The target was a DUF4440 domain-containing protein from Priestia: MNQARVIEYEEMLRSAMLSNNVELLEELLSDELIFVNHLGQWVSKEQDINAHRSKSLDIAGIEVLEQEIKLFQELAVTVTKIALNGSLATGESIGGEYSYTRVWKDVEGKLKVVSCHCSSSV

The starting design was an 87-residue minibinder: SRRQQILRALIAVLQRFAARVRDPAQRRALEKLIAMAEEAAADEENDDEDEGKDLKDKVAGVLNFFAPPPFGPDAFEREVEEELERQ

The predicted pose of the binder on its target:
């Protein structure tokens, strides 16, 4: 596990979210995923995938503002701060800055997100 | 049809949420979700069960973004299943 590889996987995840690429999301997210969203709700992998499959959120852009990566033997911890813009399926515009802490685990030569916590910036 | 049963359950649960939520912006968003489900339900000749399930998932995903507990996707999905069991 090295920094360049973790950056590549973070970019694949960003791309999958932008395009609602459910197949790629299935590969990037662990079946054991623990996810807490920006409202403090616990979200399962299935709920997250279904939100993308149904296009509940039309993300127009995700801009990476800051990123920090800490490497451990089989794990990487990232903090990725983004600026998000888009709309809800109801038509309302959305936007803001969000910070994602993710834990990536090497699983048989591929990285998977096993934990994610999101907070919003005011 | 099963599609119509799902849509009626979605509407019932969303109406209960809208009656309980205090934030006007959250209530307005719930009312838009209700309108989406009512528009879908108006197509009475459509009996595609998967389309009803897809709309349920879309609603849950929208709630995931803006509806804090107790109006989140978990509560929504649970109450929809309970509503379907009553039908």
């Amino acid at each position: 596990m090295n920094q360049a590889r973790v950056i590549e996987y973070e970019e694949m995840l960003r791309s999958a979210m932008l395009s609602n690429n459910v197949e790629l999301l299935e590969e990037l997210l662990s079946d054991e995923l623990i996810f807490v969203n920006h409202l403090g709700q616990w979200v399962s992998k299935e709920q997250d995938i279904n939100a993308h499959r149904s296009k509940s959120l039309d993300i127009a852009g995700i801009e990476v503002l800051e990123q920090e990566i800490k490497l451990f033997q089989e794990l990487a911890v990232t903090v990725t701060k983004i600026a998000l813009n888009g709309s809800l399926a109801t038509g309302e515009s959305i936007g803001g800055e969000y910070s994602y802490t993710r834990v990536w685990k090497d699983v048989e030569g591929k990285l998977k997100v096993v934990s994610c916590h999101c907070s919003s910036s005011v | 049809s099963r599609r119509q049963q799902i849509l009626r359950a979605l509407i019932a649960v969303l109406q209960r949420f809208a009656a309980r939520v205090r934030d006007p912006a959250q209530r307005r968003a719930l009312e838009k979700l209700i309108a989406m489900a009512e528009e879908a339900a108006a197509d009475e000749e459509n009996d595609d069960e998967d389309e009803g399930k897809d709309l349920k998932d879309k609603v849950a995903g929208v709630l995931n973004f803006f509806a804090p507990p107790p109006f989140g996707p978990d509560a929504f999905e649970r109450e929809v299943e309970e509503e379907l069991e009553r039908q």

The site on the target combined a loop and its surroundings (Asn37 to Val43), a polar helix and the residues after it (Gln47 to Leu57), and a patch of strand and loop carrying Leu88, Thr90, Glu92, Ile94 and Tyr98. The binder met it with helices 2, 3 and 4 and the loop between the last two. Every structure and binding effect described here was computed, and none was measured.

The first variant carried the swap G61S, in binder helix 3. According to the prediction, it bound the target far worse than the starting design. Binder Gly61 had lain just within reach of the target's Ala51 and Ser56, and with serine there the binder could no longer be placed reliably. Glycine has no side chain, so it probably allowed a close approach that even serine obstructed. The starting design remained the running best.

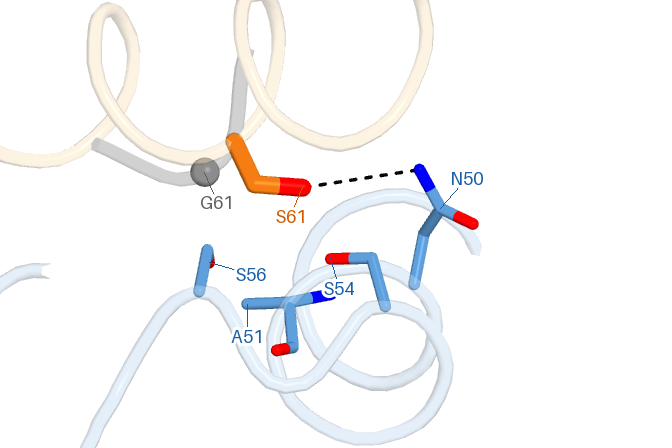
G61S beside target Asn50, Ala51, Ser54 and Ser56, with the old residue in gray, the new one in orange and the target's residues in blue. Only one of the repeated predictions is pictured each time, with dashes for its possible hydrogen bonds; only those that persist from model to model count as bonds in the text.

For the M36L + L63G variant, we'd expect binding to be far weaker than the running best's. In the binder, Met36 of helix 2 had rested against target Thr90, while Leu63 of helix 3 had grazed target Gln41. The variant gave no trustworthy bound arrangement and was dropped. A branched leucine may have fitted poorly where methionine could flex, or glycine may have destabilized helix 3, but the two effects could not be separated.

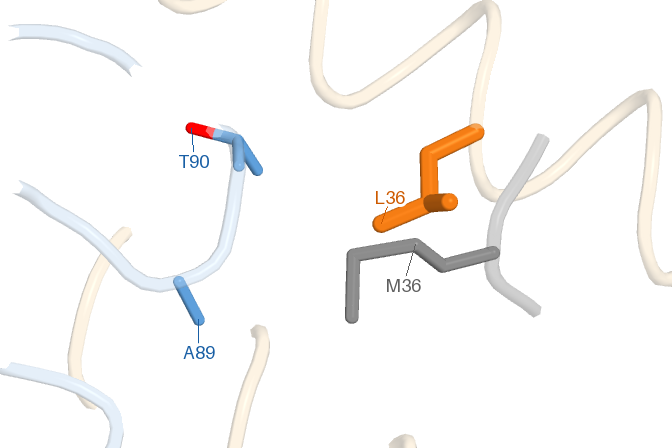
The M36L swap, with target Ala89 and Thr90.

With L33R, the prediction was that the binder may well bind the target far less avidly. Leu33, on binder helix 2, had also leaned on target Thr90, and the arginine variant found no convincing position on the target. A long, charged side chain was plausibly a poor substitute in a close nonpolar contact. Leucine stayed.

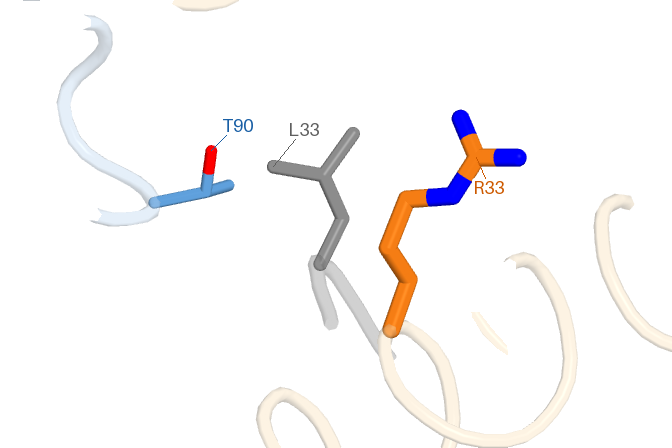
L33R near target Thr90, with the variant laid onto the earlier design's pose.

The binder with D54L, in helix 3, was expected to bind the target more avidly than the running best. Binder Asp54 had only skimmed the target's Ser54, whereas leucine settled against it. Nearby, binder Lys58 traded a backbone hydrogen bond to target Ser56 for packing against that residue. Leucine probably helped by covering this surface without the cost of stripping water from a charge, and it also suits a helix better than aspartate. This variant became the running best.

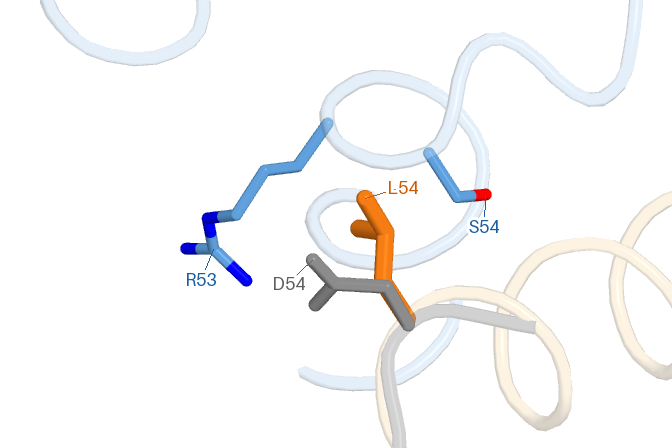
The D54L swap, with target Arg53 and Ser54.

Modeling suggested that, upon A29I, the binder gained affinity for the target. Ala29, on binder helix 2, had scarcely reached target Thr90 and Glu92. Isoleucine made fuller contact with Glu92 and extended to target Leu88, so the larger hydrophobic side chain appeared to fill space that alanine had left open. The swap was carried forward with D54L.

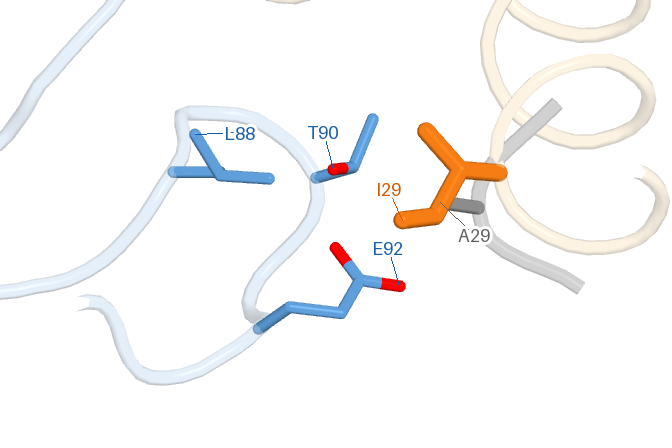
The A29I swap, with target Leu88, Thr90 and Glu92.

According to the prediction, the L63K + A67Y variant bound the target much as the running best did. Binder Lys63 made no lasting contact where leucine had brushed target Gln41, and Tyr67, in the binder's loop, kept alanine's backbone hydrogen bond to that glutamine. Among small shifts elsewhere, binder Leu54 reached target Arg53 and binder Asn64 lost a side-chain hydrogen bond to target Asn37. Neither new side chain found a steady partner, which may explain the flat result, and the pair was not kept.

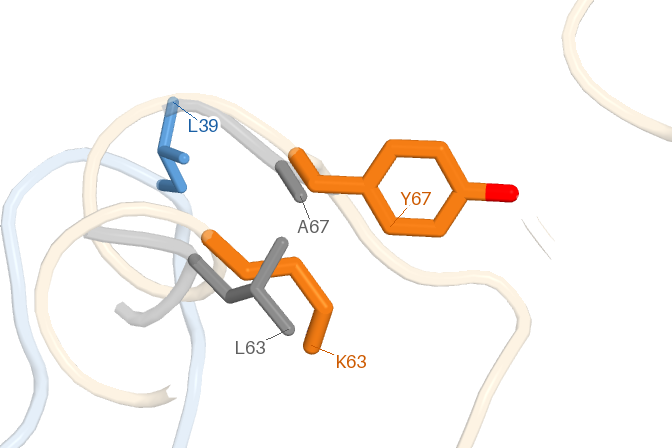
L63K + A67Y, with target Leu39.

For the P73A + D74N variant, both swaps in binder helix 4, we'd expect binding to be stronger than the running best's. Binder Pro73 had lightly touched target Gln41 and Gln47, and alanine retained only the touch on Gln41. Binder Asn74 preserved aspartate's hydrogen bond to target Gln47 and added one to the backbone of target Trp42. An amide can donate hydrogen bonds as well as accept them, which a carboxylate cannot. That offered one explanation, although removing proline could also have mattered. Both swaps entered the running best.

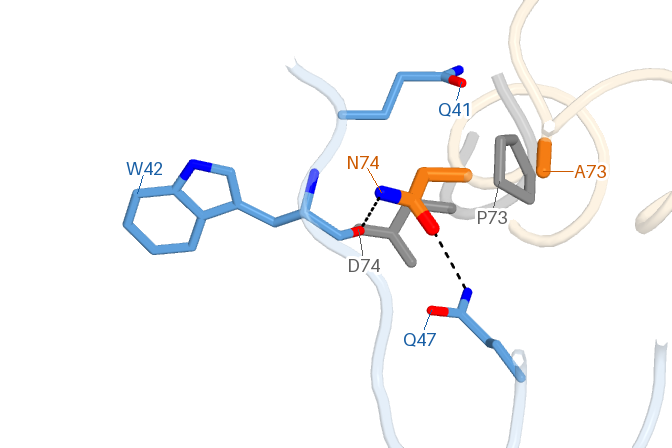
P73A + D74N, with target Gln41, Trp42 and Gln47.

With L63F, the model indicated that the binder may well bind the target about as before. Binder Leu63 had been at the very margin of target Gln41, and phenylalanine held no persistent contact at all. As with lysine earlier, the side chain seemed to lie outside the working interface, where extra hydrophobic surface had nothing to cover. Leucine was retained.

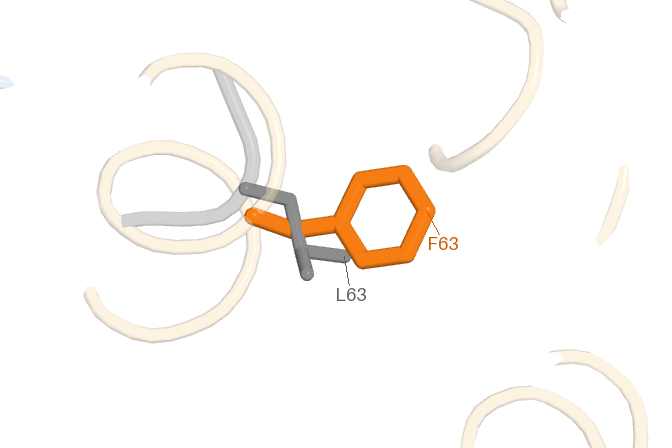
The L63F swap, with no target residue close enough to be drawn.

The binder with K58S + N74M was expected to bind the target far less avidly than the running best. Lys58, on binder helix 3, had stretched across target Ser54, Ser56 and Ala89. Serine kept the backbone hydrogen bond to Ser54 but none of that packing. Binder Met74 lay against target Trp42, giving up asparagine's hydrogen bonds to it and to target Gln47. Binder Lys32 and Val62 also lost contacts, with the backbone of target Thr90 and with target Leu88 respectively. Either swap or both could have caused the fall, and neither was kept.

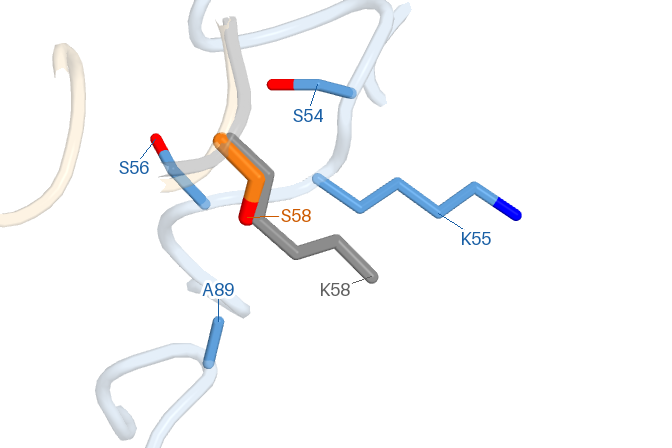
The K58S swap, with target Ser54, Lys55, Ser56 and Ala89.

Modeling suggested that, upon K32R, the binder roughly retained its affinity for the target. Lys32, on binder helix 2, had formed a salt bridge with target Glu92 while lying against target Thr90 and hydrogen bonding to its backbone. Arginine did the same and added packing against Glu92, while binder Val62 slipped away from target Leu88. Either positive side chain apparently satisfied the glutamate, and the running best was unchanged.

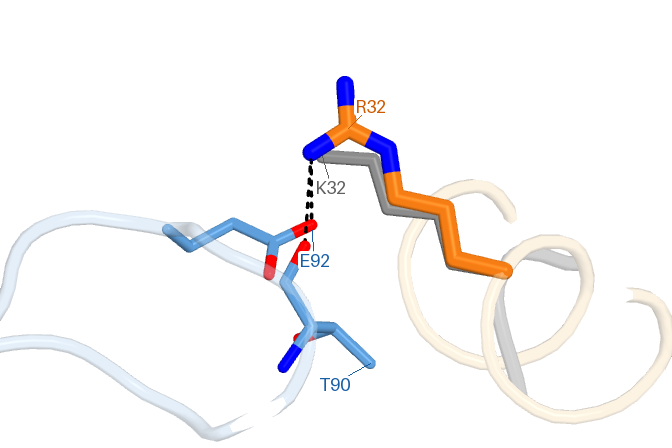
The K32R swap, with target Thr90 and Glu92.

According to the prediction, the F65Y variant bound the target about as well as the running best. Phe65, on binder helix 3, had nestled among target His38, Leu57, Leu88, Ile94 and Tyr98, with a backbone hydrogen bond to His38. Tyrosine kept most of this but hydrogen bonded to Tyr98 instead of packing against it, and binder helix 2 picked up some contact with target Leu88 and Glu92. The new bond may only have repaid the cost of taking a hydroxyl out of water. Phenylalanine stayed.

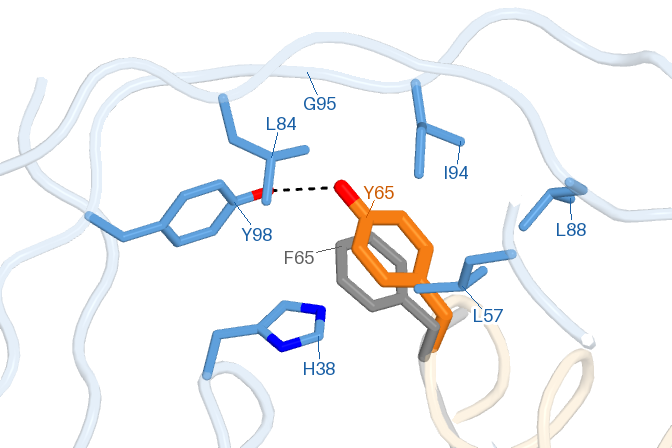
The F65Y swap, with target His38, Leu57, Leu84, Leu88, Ile94, Gly95 and Tyr98.

For the A67L variant, we'd expect binding to be stronger than the running best's. This binder loop residue made the same backbone hydrogen bond to target Gln41 before and after, so the differences lay elsewhere. Binder Ile29 and Lys32 gained packing against target Leu88 and Glu92 respectively, and binder Lys58 returned from packing against target Ser56 to a backbone hydrogen bond with it. Hydrogen bonds from binder Lys32 to target Thr90 and from the side chain of binder Asn64 to target Asn37 were lost. These mixed changes did not clearly explain the gain. A67L joined the running best.

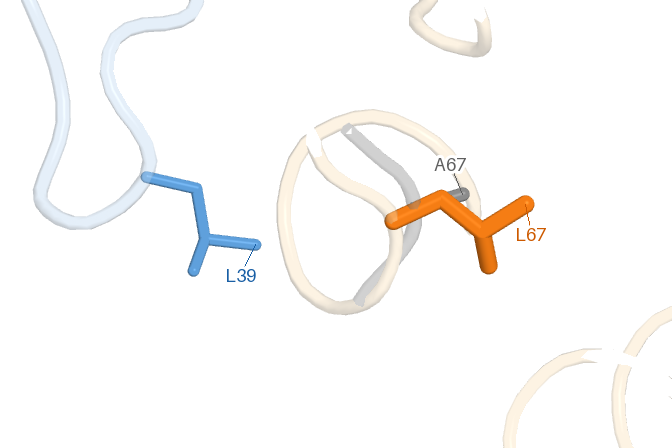
The A67L swap, with target Leu39.

With F65W, the prediction was that the binder may well bind the target much as before. In the running best, binder Phe65 now touched target His38, Leu57, Leu84, Leu88 and Ile94. Tryptophan kept these contacts and the backbone hydrogen bond and also reached target Tyr98, but binder Ile29 lost its hold on target Leu88. The pocket seemed to accept a larger aromatic ring without rewarding it, and the swap was set aside.

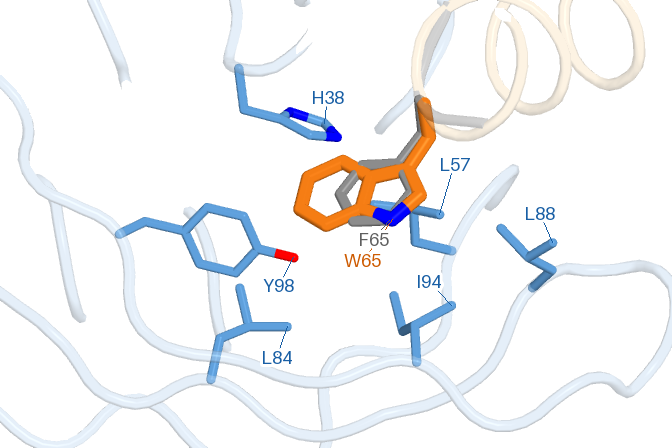
The F65W swap, with target His38, Leu57, Leu84, Leu88, Ile94 and Tyr98.

The binder with K32R, this time on a background containing A67L, was expected to bind the target about as avidly as the running best. Lysine and arginine each lay against target Thr90 and Glu92 and formed the salt bridge to the latter. The shared charge again appeared to matter more than the shape of the group carrying it, and lysine was retained.

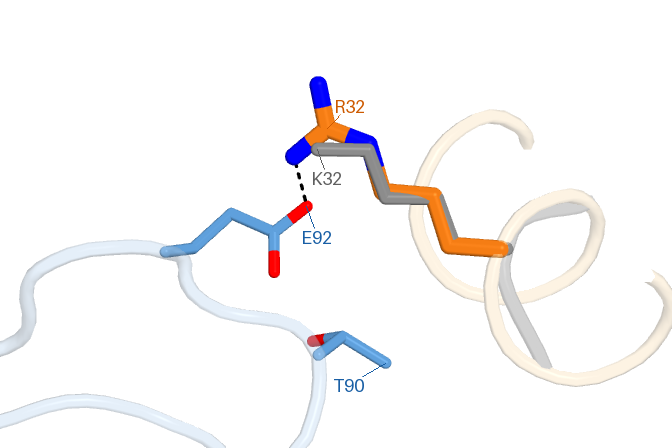
K32R on the later background, with target Thr90 and Glu92.

Modeling suggested that, upon L54Y, the binder kept about the same affinity for the target. Binder Tyr54 covered the target's Ser54 as leucine had and added a hydrogen bond to its backbone. Taken with D54L, this implied that a sizeable uncharged side chain was the useful feature here, while an extra bond in competition with water was worth little. Leucine remained.

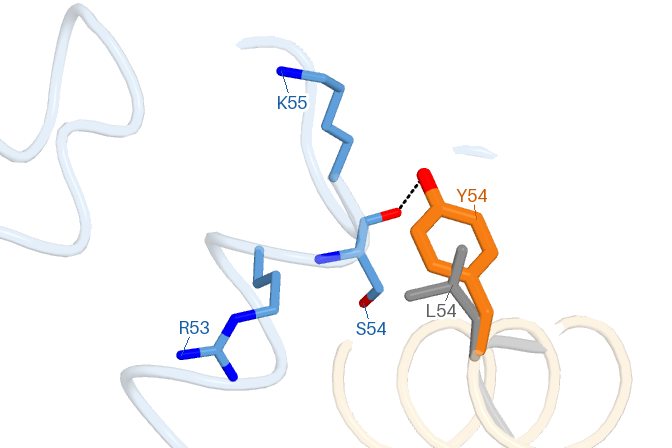
The L54Y swap, with target Arg53, Ser54 and Lys55.

According to the prediction, the N64W variant bound the target far worse than the running best. Asn64, on binder helix 3, had made a backbone hydrogen bond to target Asn37 and rested against target Gln41. Tryptophan kept the bond but lay against target Val43, Gln47, Asp48 and Ala51. Meanwhile, binder Pro68 lost its backbone hydrogen bond to target Gln41, and binder Pro69 came away from target Gly40. The bulky ring probably made its new contacts at the price of unseating the neighboring binder loop. The swap was discarded.

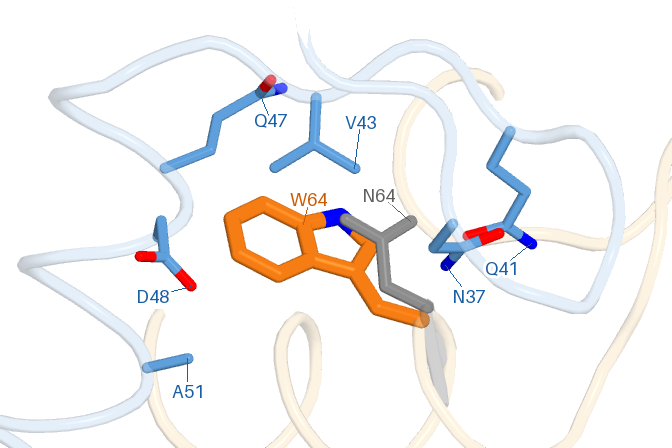
The N64W swap, with target Asn37, Gln41, Val43, Gln47, Asp48 and Ala51.

The best design overall carried A29I + D54L + A67L + P73A + D74N. It was predicted to bind far better than the starting design, with a confidently modeled interface.

Its sequence was: SRRQQILRALIAVLQRFAARVRDPAQRRILEKLIAMAEEAAADEENDDEDEGKLLKDKVAGVLNFFLPPPFGANAFEREVEEELERQ

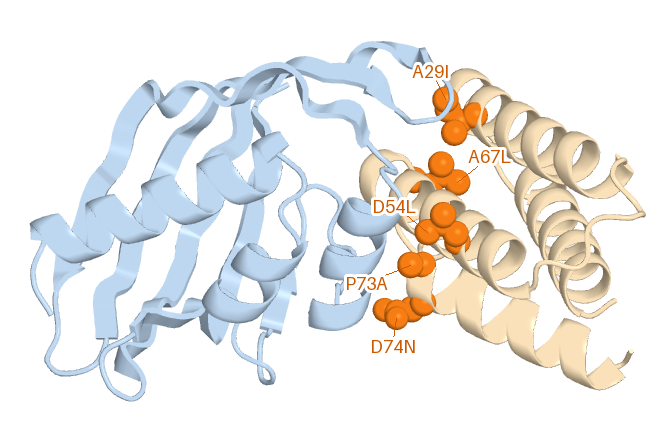
The whole final complex, with the target in pale blue, the binder in pale orange and the side chains that differ from the start as orange spheres.

Taken together, the predictions favored a binder whose helix 3 sat close against the target, with glycine at position 61, asparagine at 64 and an aromatic ring at 65 in the pocket around target His38, Leu57, Leu88 and Ile94. Phenylalanine, tyrosine and tryptophan served about equally there. On the same helix, they favored leucine or tyrosine at position 54 over aspartate. On binder helix 2, they favored isoleucine at 29 toward target Leu88, leucine at 33 against target Thr90, and lysine or arginine at 32 opposite target Glu92.

The preferred binder loop carried leucine at 67 and held target Gln41 through backbone hydrogen bonds. Binder Lys58, with its long packing side chain, and Asn74, with its hydrogen-bonding amide, also belonged to the favored arrangement, although they were tested only in paired swaps, as were binder Met36 and Ala73. Binder position 63 tolerated lysine or phenylalanine without benefit.

The predictions argued against even a small side chain such as serine at binder position 61, arginine at 33, the bulk of tryptophan at 64, and the pairs M36L + L63G and K58S + N74M. They tended to favor filling out loose contacts while leaving the close fit of helix 3 and its adjoining loop undisturbed.